# Side-chain replacements in a minibinder against an iron(III) ABC transporter ATP-binding protein

The target, a bacterial iron(III) ABC transporter ATP-binding protein or one domain of it: MLEGATLGFGTGEIVALLGANGAGKSTLFRLLLGFLTASSGEVRLDGAPLASLSRREIARRVAYVPQGHVTPFPYTVREVVTLGRLPETGLLRAPRAEDREIVESVIARLGMERLIDRPYTEISGGERQLTLIARALAQGARLLVMDEPATGLDYGYQLRLMRHLSALSADGHGVLVSTHHPEHAMQLATRIAILNEGRIEADGAPQAVVTAERISRLYGVEVAVFDDPFGARRLAPVAGRNGRAER

The starting minibinder, of 94 residues: DDGDDDDDGDIVVDVDGDDDDDDEQMFRLLKKFIKKLEDMLDNPDQFDDDDDYDIFQDIIIVYYLVKNDDGGDDDVDELLEEMEELLEEFFRRR

A model of the two together, with the target as the first chain:
Amino acid sequence: MLEGATLGFGTGEIVALLGANGAGKSTLFRLLLGFLTASSGEVRLDGAPLASLSRREIARRVAYVPQGHVTPFPYTVREVVTLGRLPETGLLRAPRAEDREIVESVIARLGMERLIDRPYTEISGGERQLTLIARALAQGARLLVMDEPATGLDYGYQLRLMRHLSALSADGHGVLVSTHHPEHAMQLATRIAILNEGRIEADGAPQAVVTAERISRLYGVEVAVFDDPFGARRLAPVAGRNGRAER
Amino acid sequence: DDGDDDDDGDIVVDVDGDDDDDDEQMFRLLKKFIKKLEDMLDNPDQFDDDDDYDIFQDIIIVYYLVKNDDGGDDDVDELLEEMEELLEEFFRRR
């Protein structure tokens, strides 16, 4: 539930959304995707009120990437990615040659050619997450709303995922990515937004948004925030209950 | 002529925060989608236009949005289970 929020993102941006469970993320995503109508205020897509757009018009511009799930069916990676072409193909029809070409192009762009005929259930969690990103790209949308895409992935795959997201932004996509991990947000995003108790408490460059006070309050534990010698913002736990967050 | 560049490929939420009916809207949407899935399973040759495909994509998205939310409403959870069974049946027949 939202108590009052203004948030936007566009092409060329990666906006990380930090927030605790129950802070209002689900409501925000449902509004952004057009599945909820706000009783006051509005959502605008490319300057047009979302309520004035058809579902197809929204789907061609905004795609949702869920947190990866194991399905009960042995779909191949190709078949999962092909689901992104549903607005362009029939539910009961084979994909057209054009749709196959789009799917193969997206798979190649993400470096997943060796996986394309593998069952989705037999690949790693990181490979599953890339498959869901590929499905969203096959949809043709330039704006991507991603729900905790790095959660549960090993460190190496988290880094590879972030590199792919950066490349998408550089190619003109806009990405809104939720995460519970402030280091992922700082590493990936051009902007960080803090969602707390239904409100956007802060929205700006990582160095302006990530402060020891704010992060400690958000997670209910004391952390220190500092810049390393390479200028990267870092977090470290503070020993004891009366830790100091200088700097 | 608006300098806001309304065609720059962005999306903006600007809401005043009074949506206590979110669960009710989602409940009604889930019921609508369940009915649509049942109709598709019962009469598959009647659903082949662009609007049916758009609705099916929406069904998949809403399923995951609700599944990832721990709202705790038993009525919503029952609808989610029913939707999941219908989706499994739909993909089994594919």

In the starting model, the binder's strand ran between target segments A5–T11 and S40–D46, pairing with both through backbone hydrogen bonds. Its first helix lay against target R30, F35 and L36. Its second helix covered target F35, Y64, L86 and L91 and formed salt bridges with R55 and R56, while the third reached target F73 and Y75.

Every structure and every effect on binding described here was predicted by computation, and none was measured.

## Y53→W

Binder Y53, in the second helix, rested on target G90 and L91. With tryptophan there, predicted affinity was essentially unchanged, and the starting design remained the running best. The indole met the same residues, so its extra surface apparently found nothing more to cover.

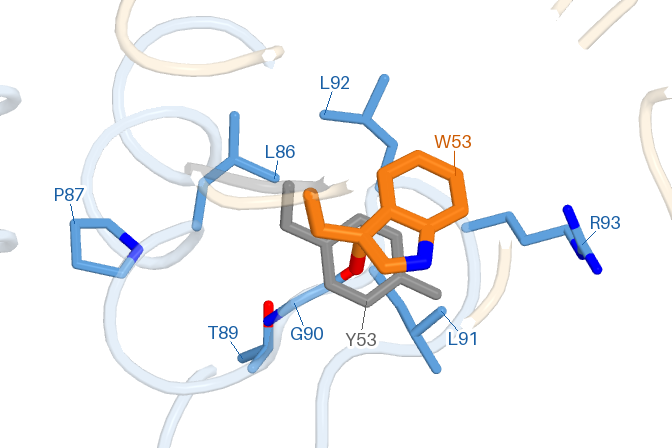
Y53→W near target G90 and L91, with the old side chain in gray, the new one in orange and target residues in blue. Here and below, any dashes link polar atoms that lie close in one sampled model; the text follows the consensus of the predictions, so the two can differ.

## D22→M/D49→K

Binder D22, in the first helix, hydrogen-bonded to target T27 and touched L36, whereas D49 in the second helix had no consistent partner. This mutant gave a predicted gain and became the running best.

M22 gave up the hydrogen bond and settled against target L31, L36 and A38, a nonpolar patch that probably suited methionine better than a carboxylate. Nearby, binder D18 traded its backbone bond to target S39 for one to L2. K49 found no steady contact, which makes M22 the likelier contributor, although neither replacement was tried alone.

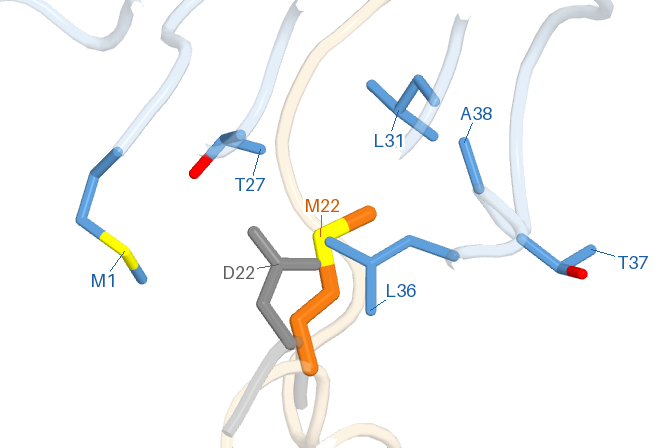
D22→M among target T27, L31, L36 and A38.

## Q25→L/V66→S

Binder Q25, in the first helix, leaned on target L36 and hydrogen-bonded to the backbone of T37. V66, in the second helix, only grazed target R30. Predicted affinity fell sharply, and the mutant was dropped.

L25 still met target L36, but its side chain could not form the hydrogen bond, and S66 remained at the margin. The lost bond is a plausible cause, though serine may also have weakened the binder's own packing.

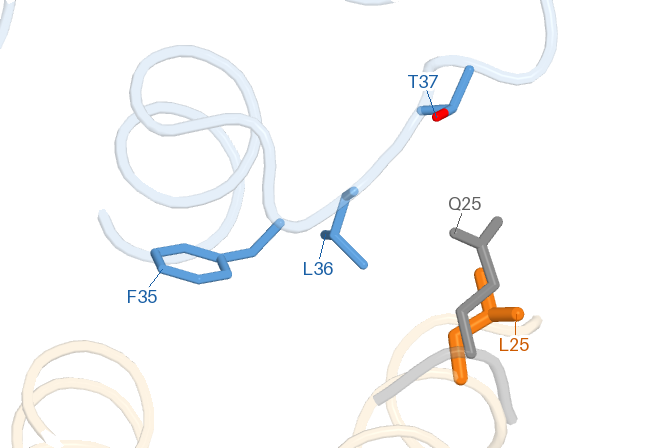
Q25→L beside target F35, L36 and T37.

## Y53→T/F90→Y

In the running best, binder Y53 now lay along target T89, G90 and L91 and hydrogen-bonded to R93. F90, in the third helix, also touched target L91. The predicted effect was neutral, and neither replacement was kept.

T53 contacted target L86 and G90, while Y90 hardly reached L91. The lost contacts seem to have mattered little, unless the replacements offset each other.

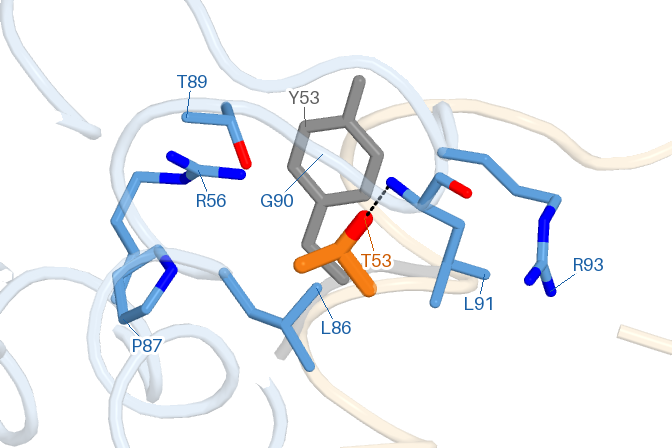
Y53→T with target L86, G90, L91 and R93.

## D16→E/D18→Q

On the binder's strand, D16 held target S40 through both backbone and side chain, and D18 touched target M1 and hydrogen-bonded to the backbone of L2. The pair was predicted to impair binding, so the running best stood.

E16 retained only a backbone bond to target S40. Q18 gained hydrogen bonds to target T37 and S39 and contacts with T27, L36 and A38, but binder V15 and M22 both lost their hold on A38. The longer side chains may have disturbed an arrangement that already fitted.

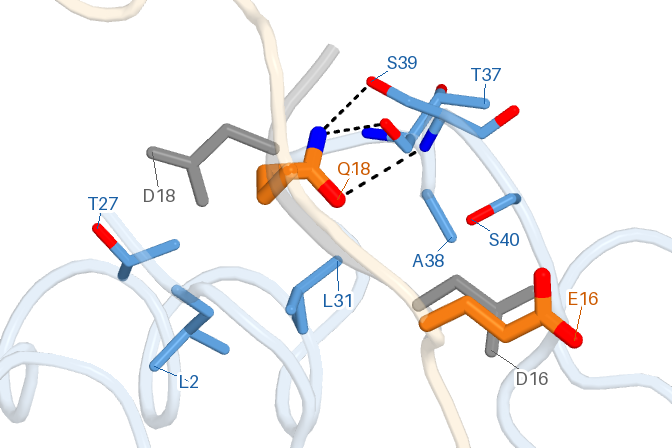
D16→E/D18→Q around target L2, T37, A38, S39 and S40.

## V15→M/K67→E

Binder V15 paired with the backbone of target A5 and placed its side chain against L31 and A38. K67, in the second helix, had no lasting contact. The result was a predicted loss, and the mutant was set aside.

M15 kept the pairing but exchanged target L31 for L2, and binder D18 lost its backbone pairing with that same leucine. E67 came against target H69. A compact, β-branched valine may have suited the strand better, although the charge reversal could also have been responsible.

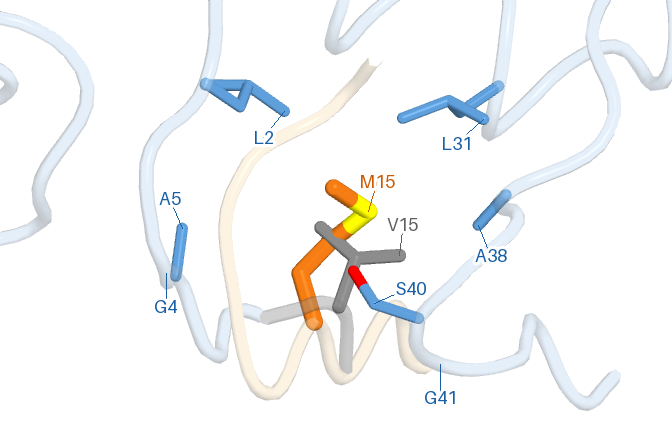
V15→M near target L2, A5, L31 and A38.

## Y53→T/F91→V

This mutant again removed binder Y53 from target T89–L91 and R93, and also shortened F91, which lay on target F73 and Y75 from the third helix. Predicted affinity held about level, leaving the running best in place.

T53 touched target G90 and hydrogen-bonded to the backbone of L91. V91 met target F73, P74 and Y75, suggesting that a smaller nonpolar group could serve on this aromatic patch.

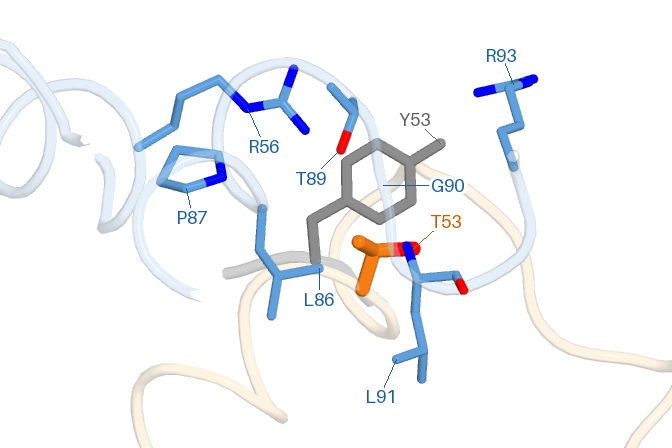
Y53→T alongside target T89, G90, L91 and R93.

## F91→M/R94→L

Binder F91 sat on target F73 and Y75, and the terminal R94 just brushed Y75. There was no clear predicted gain or loss, and the pair was not carried forward.

M91 kept the aromatic partners, adding target L83 and a backbone bond to Y75. L94 reached target L91, which binder Y53 ceased to touch. The contacts alone do not explain why the additions brought no benefit.

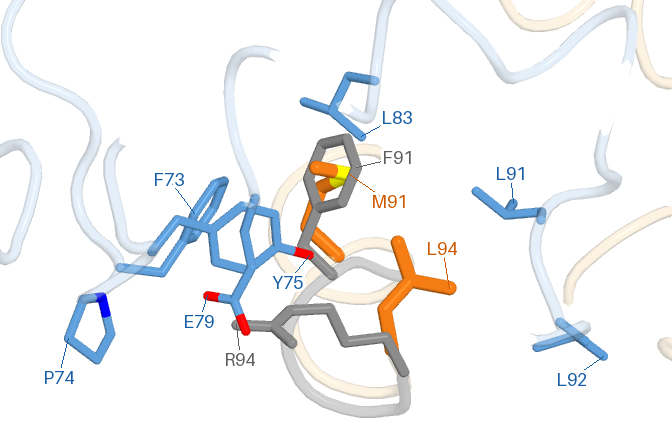
F91→M/R94→L with target F73, Y75, L83 and L91.

## D5→P

Binder D5, in the N-terminal loop, had no regular contact with the target. Proline was predicted to leave binding much as it was, and was not adopted. It made no steady contact either, so this position probably lay outside the interface.

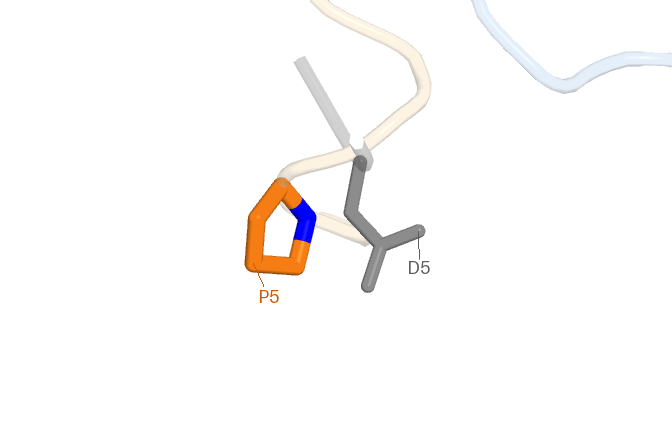
D5→P, with the old binder laid onto the new pose and no target residue close enough to draw.

## F56→I/F91→Y

Binder F56, in the second helix, spanned target L86 and L91, while F91 covered target F73 and Y75. These replacements were predicted neither to stabilize nor to destabilize the complex appreciably, and the running best stayed.

I56 held only target L86, and Y91 kept the partners of the phenylalanine. Both sites appeared tolerant of other largely nonpolar side chains.

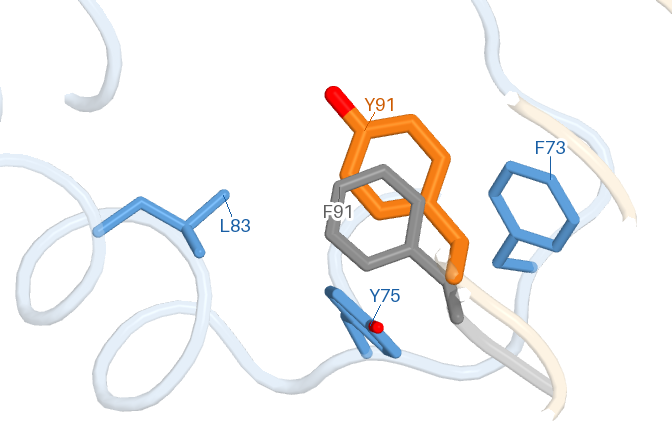
F91→Y beside target F73, Y75 and L83.

## G17→W

Binder G17, in the strand, made only glancing contact with target L2, E3, G4 and A38. Predicted affinity rose with tryptophan, and this mutant became the running best.

W17 lay against target E3, A5, T27 and L31, and its backbone paired with E3. Next door, binder D16 gained backbone pairing with target S39, though V15 lost target L31. The indole probably filled space that glycine had left empty and steadied this end of the strand. Here the gain belonged to a single replacement.

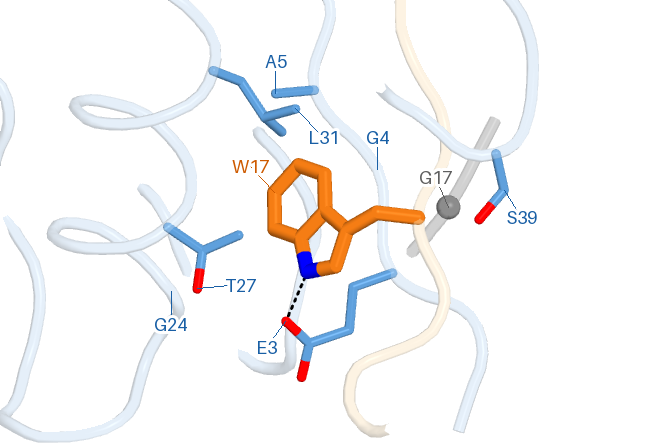
G17→W among target E3, A5, T27 and L31.

## V12→Y/Q57→T

Binder V12 paired with the backbone of target R44. Q57, in the second helix, touched target P87 and hydrogen-bonded to Q139. The predicted effect was negligible, and neither replacement was retained.

Y12 preserved the strand pairing and added contact with target T6, whereas T57 lost the hydrogen bond and scarcely reached target L86 and P87. Either both changes mattered little or they cancelled.

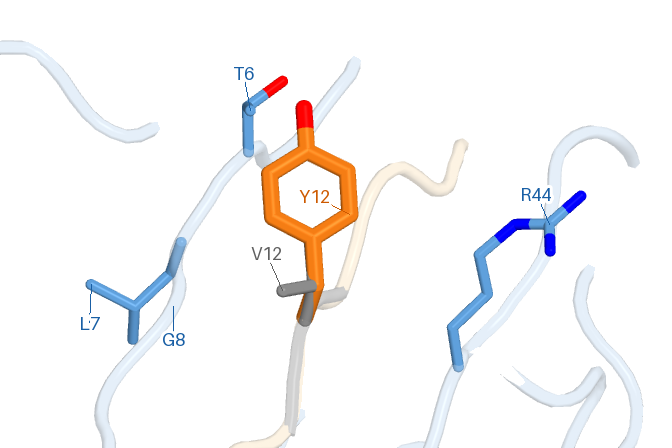
V12→Y near target T6, L7, G8 and R44.

## Y64→E/N68→Q

Toward the end of the second helix, binder Y64 rested on target P66. Binder N68 touched target Q67 and hydrogen-bonded to the target's own Y64. This mutant was predicted to stabilize the complex and took over as the running best.

E64 kept the contact with target P66 and formed a salt bridge with R135. Q68 hydrogen-bonded to the backbone of target Q67 and extended to D147. Complementary charge and a longer amide could each have helped, but their contributions were not separated.

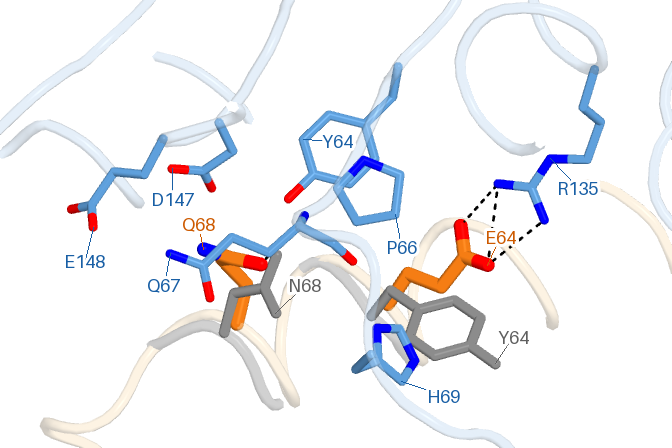
Y64→E/N68→Q with target P66, Q67, R135 and D147.

## Y53→L

By this point, binder Y53 lay on target L86 and P87. Leucine made no appreciable difference to predicted affinity and was not kept. L53 touched target P87 and G90. Together with the tryptophan and threonine mutants, this suggested a permissive position whose partners shifted readily.

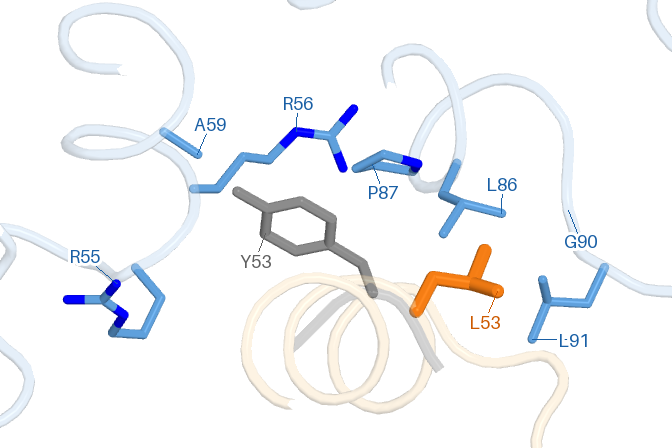
Y53→L beside target L86, P87 and G90.

## The final design and what the target wants

The best design overall was the Y64→E/N68→Q mutant, which also carried G17→W/D22→M/D49→K. It showed a large predicted gain over the start, and its interface was modelled with confidence.

Final sequence: DDGDDDDDGDIVVDVDWDDDDMDEQMFRLLKKFIKKLEDMLDNPDQFDKDDDYDIFQDIIIVYELVKQDDGGDDDVDELLEEMEELLEEFFRRR

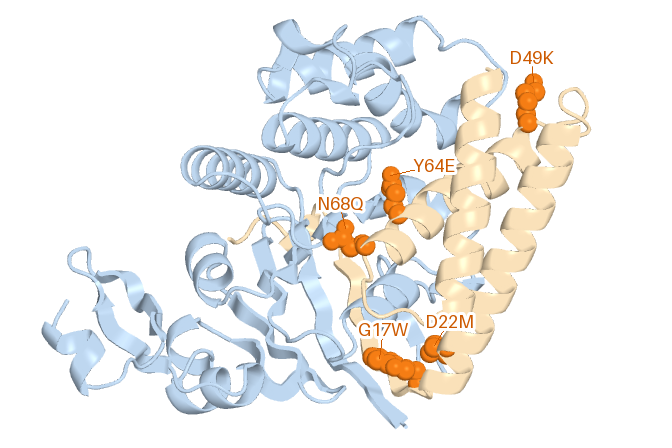
The whole final complex, with the target in pale blue, the binder in pale orange and side chains that differ from the start as orange spheres.

The predictions favored a binder strand paired along both edges, with nonpolar I11 and V13 against target L32 and V43. On the helices, binder L29, I61, V62 and L65 gathered around target F35, while D50, D58 and D69 met target R56, R55 and R30, respectively. None of these positions was varied, so their importance was inferred from contacts alone.

The clearest preference was for a large aromatic at binder position 17, against target A5, T27 and L31. Paired replacements also pointed to a flexible nonpolar side chain at 22, an acid at 64 facing target R135, and a long amide at 68 reaching the backbone of target Q67. Binder position 53 accepted varied side chains, and 56 and 91 accepted other largely nonpolar ones, all without predicted benefit.

The predictions argued against removing the hydrogen-bonding amide of binder Q25 and against lengthening V15, D16 or D18, even when new contacts appeared. Each of those warnings came from a double mutant, so the individual costs remain uncertain, and V66→S and K67→E deserve the same caution.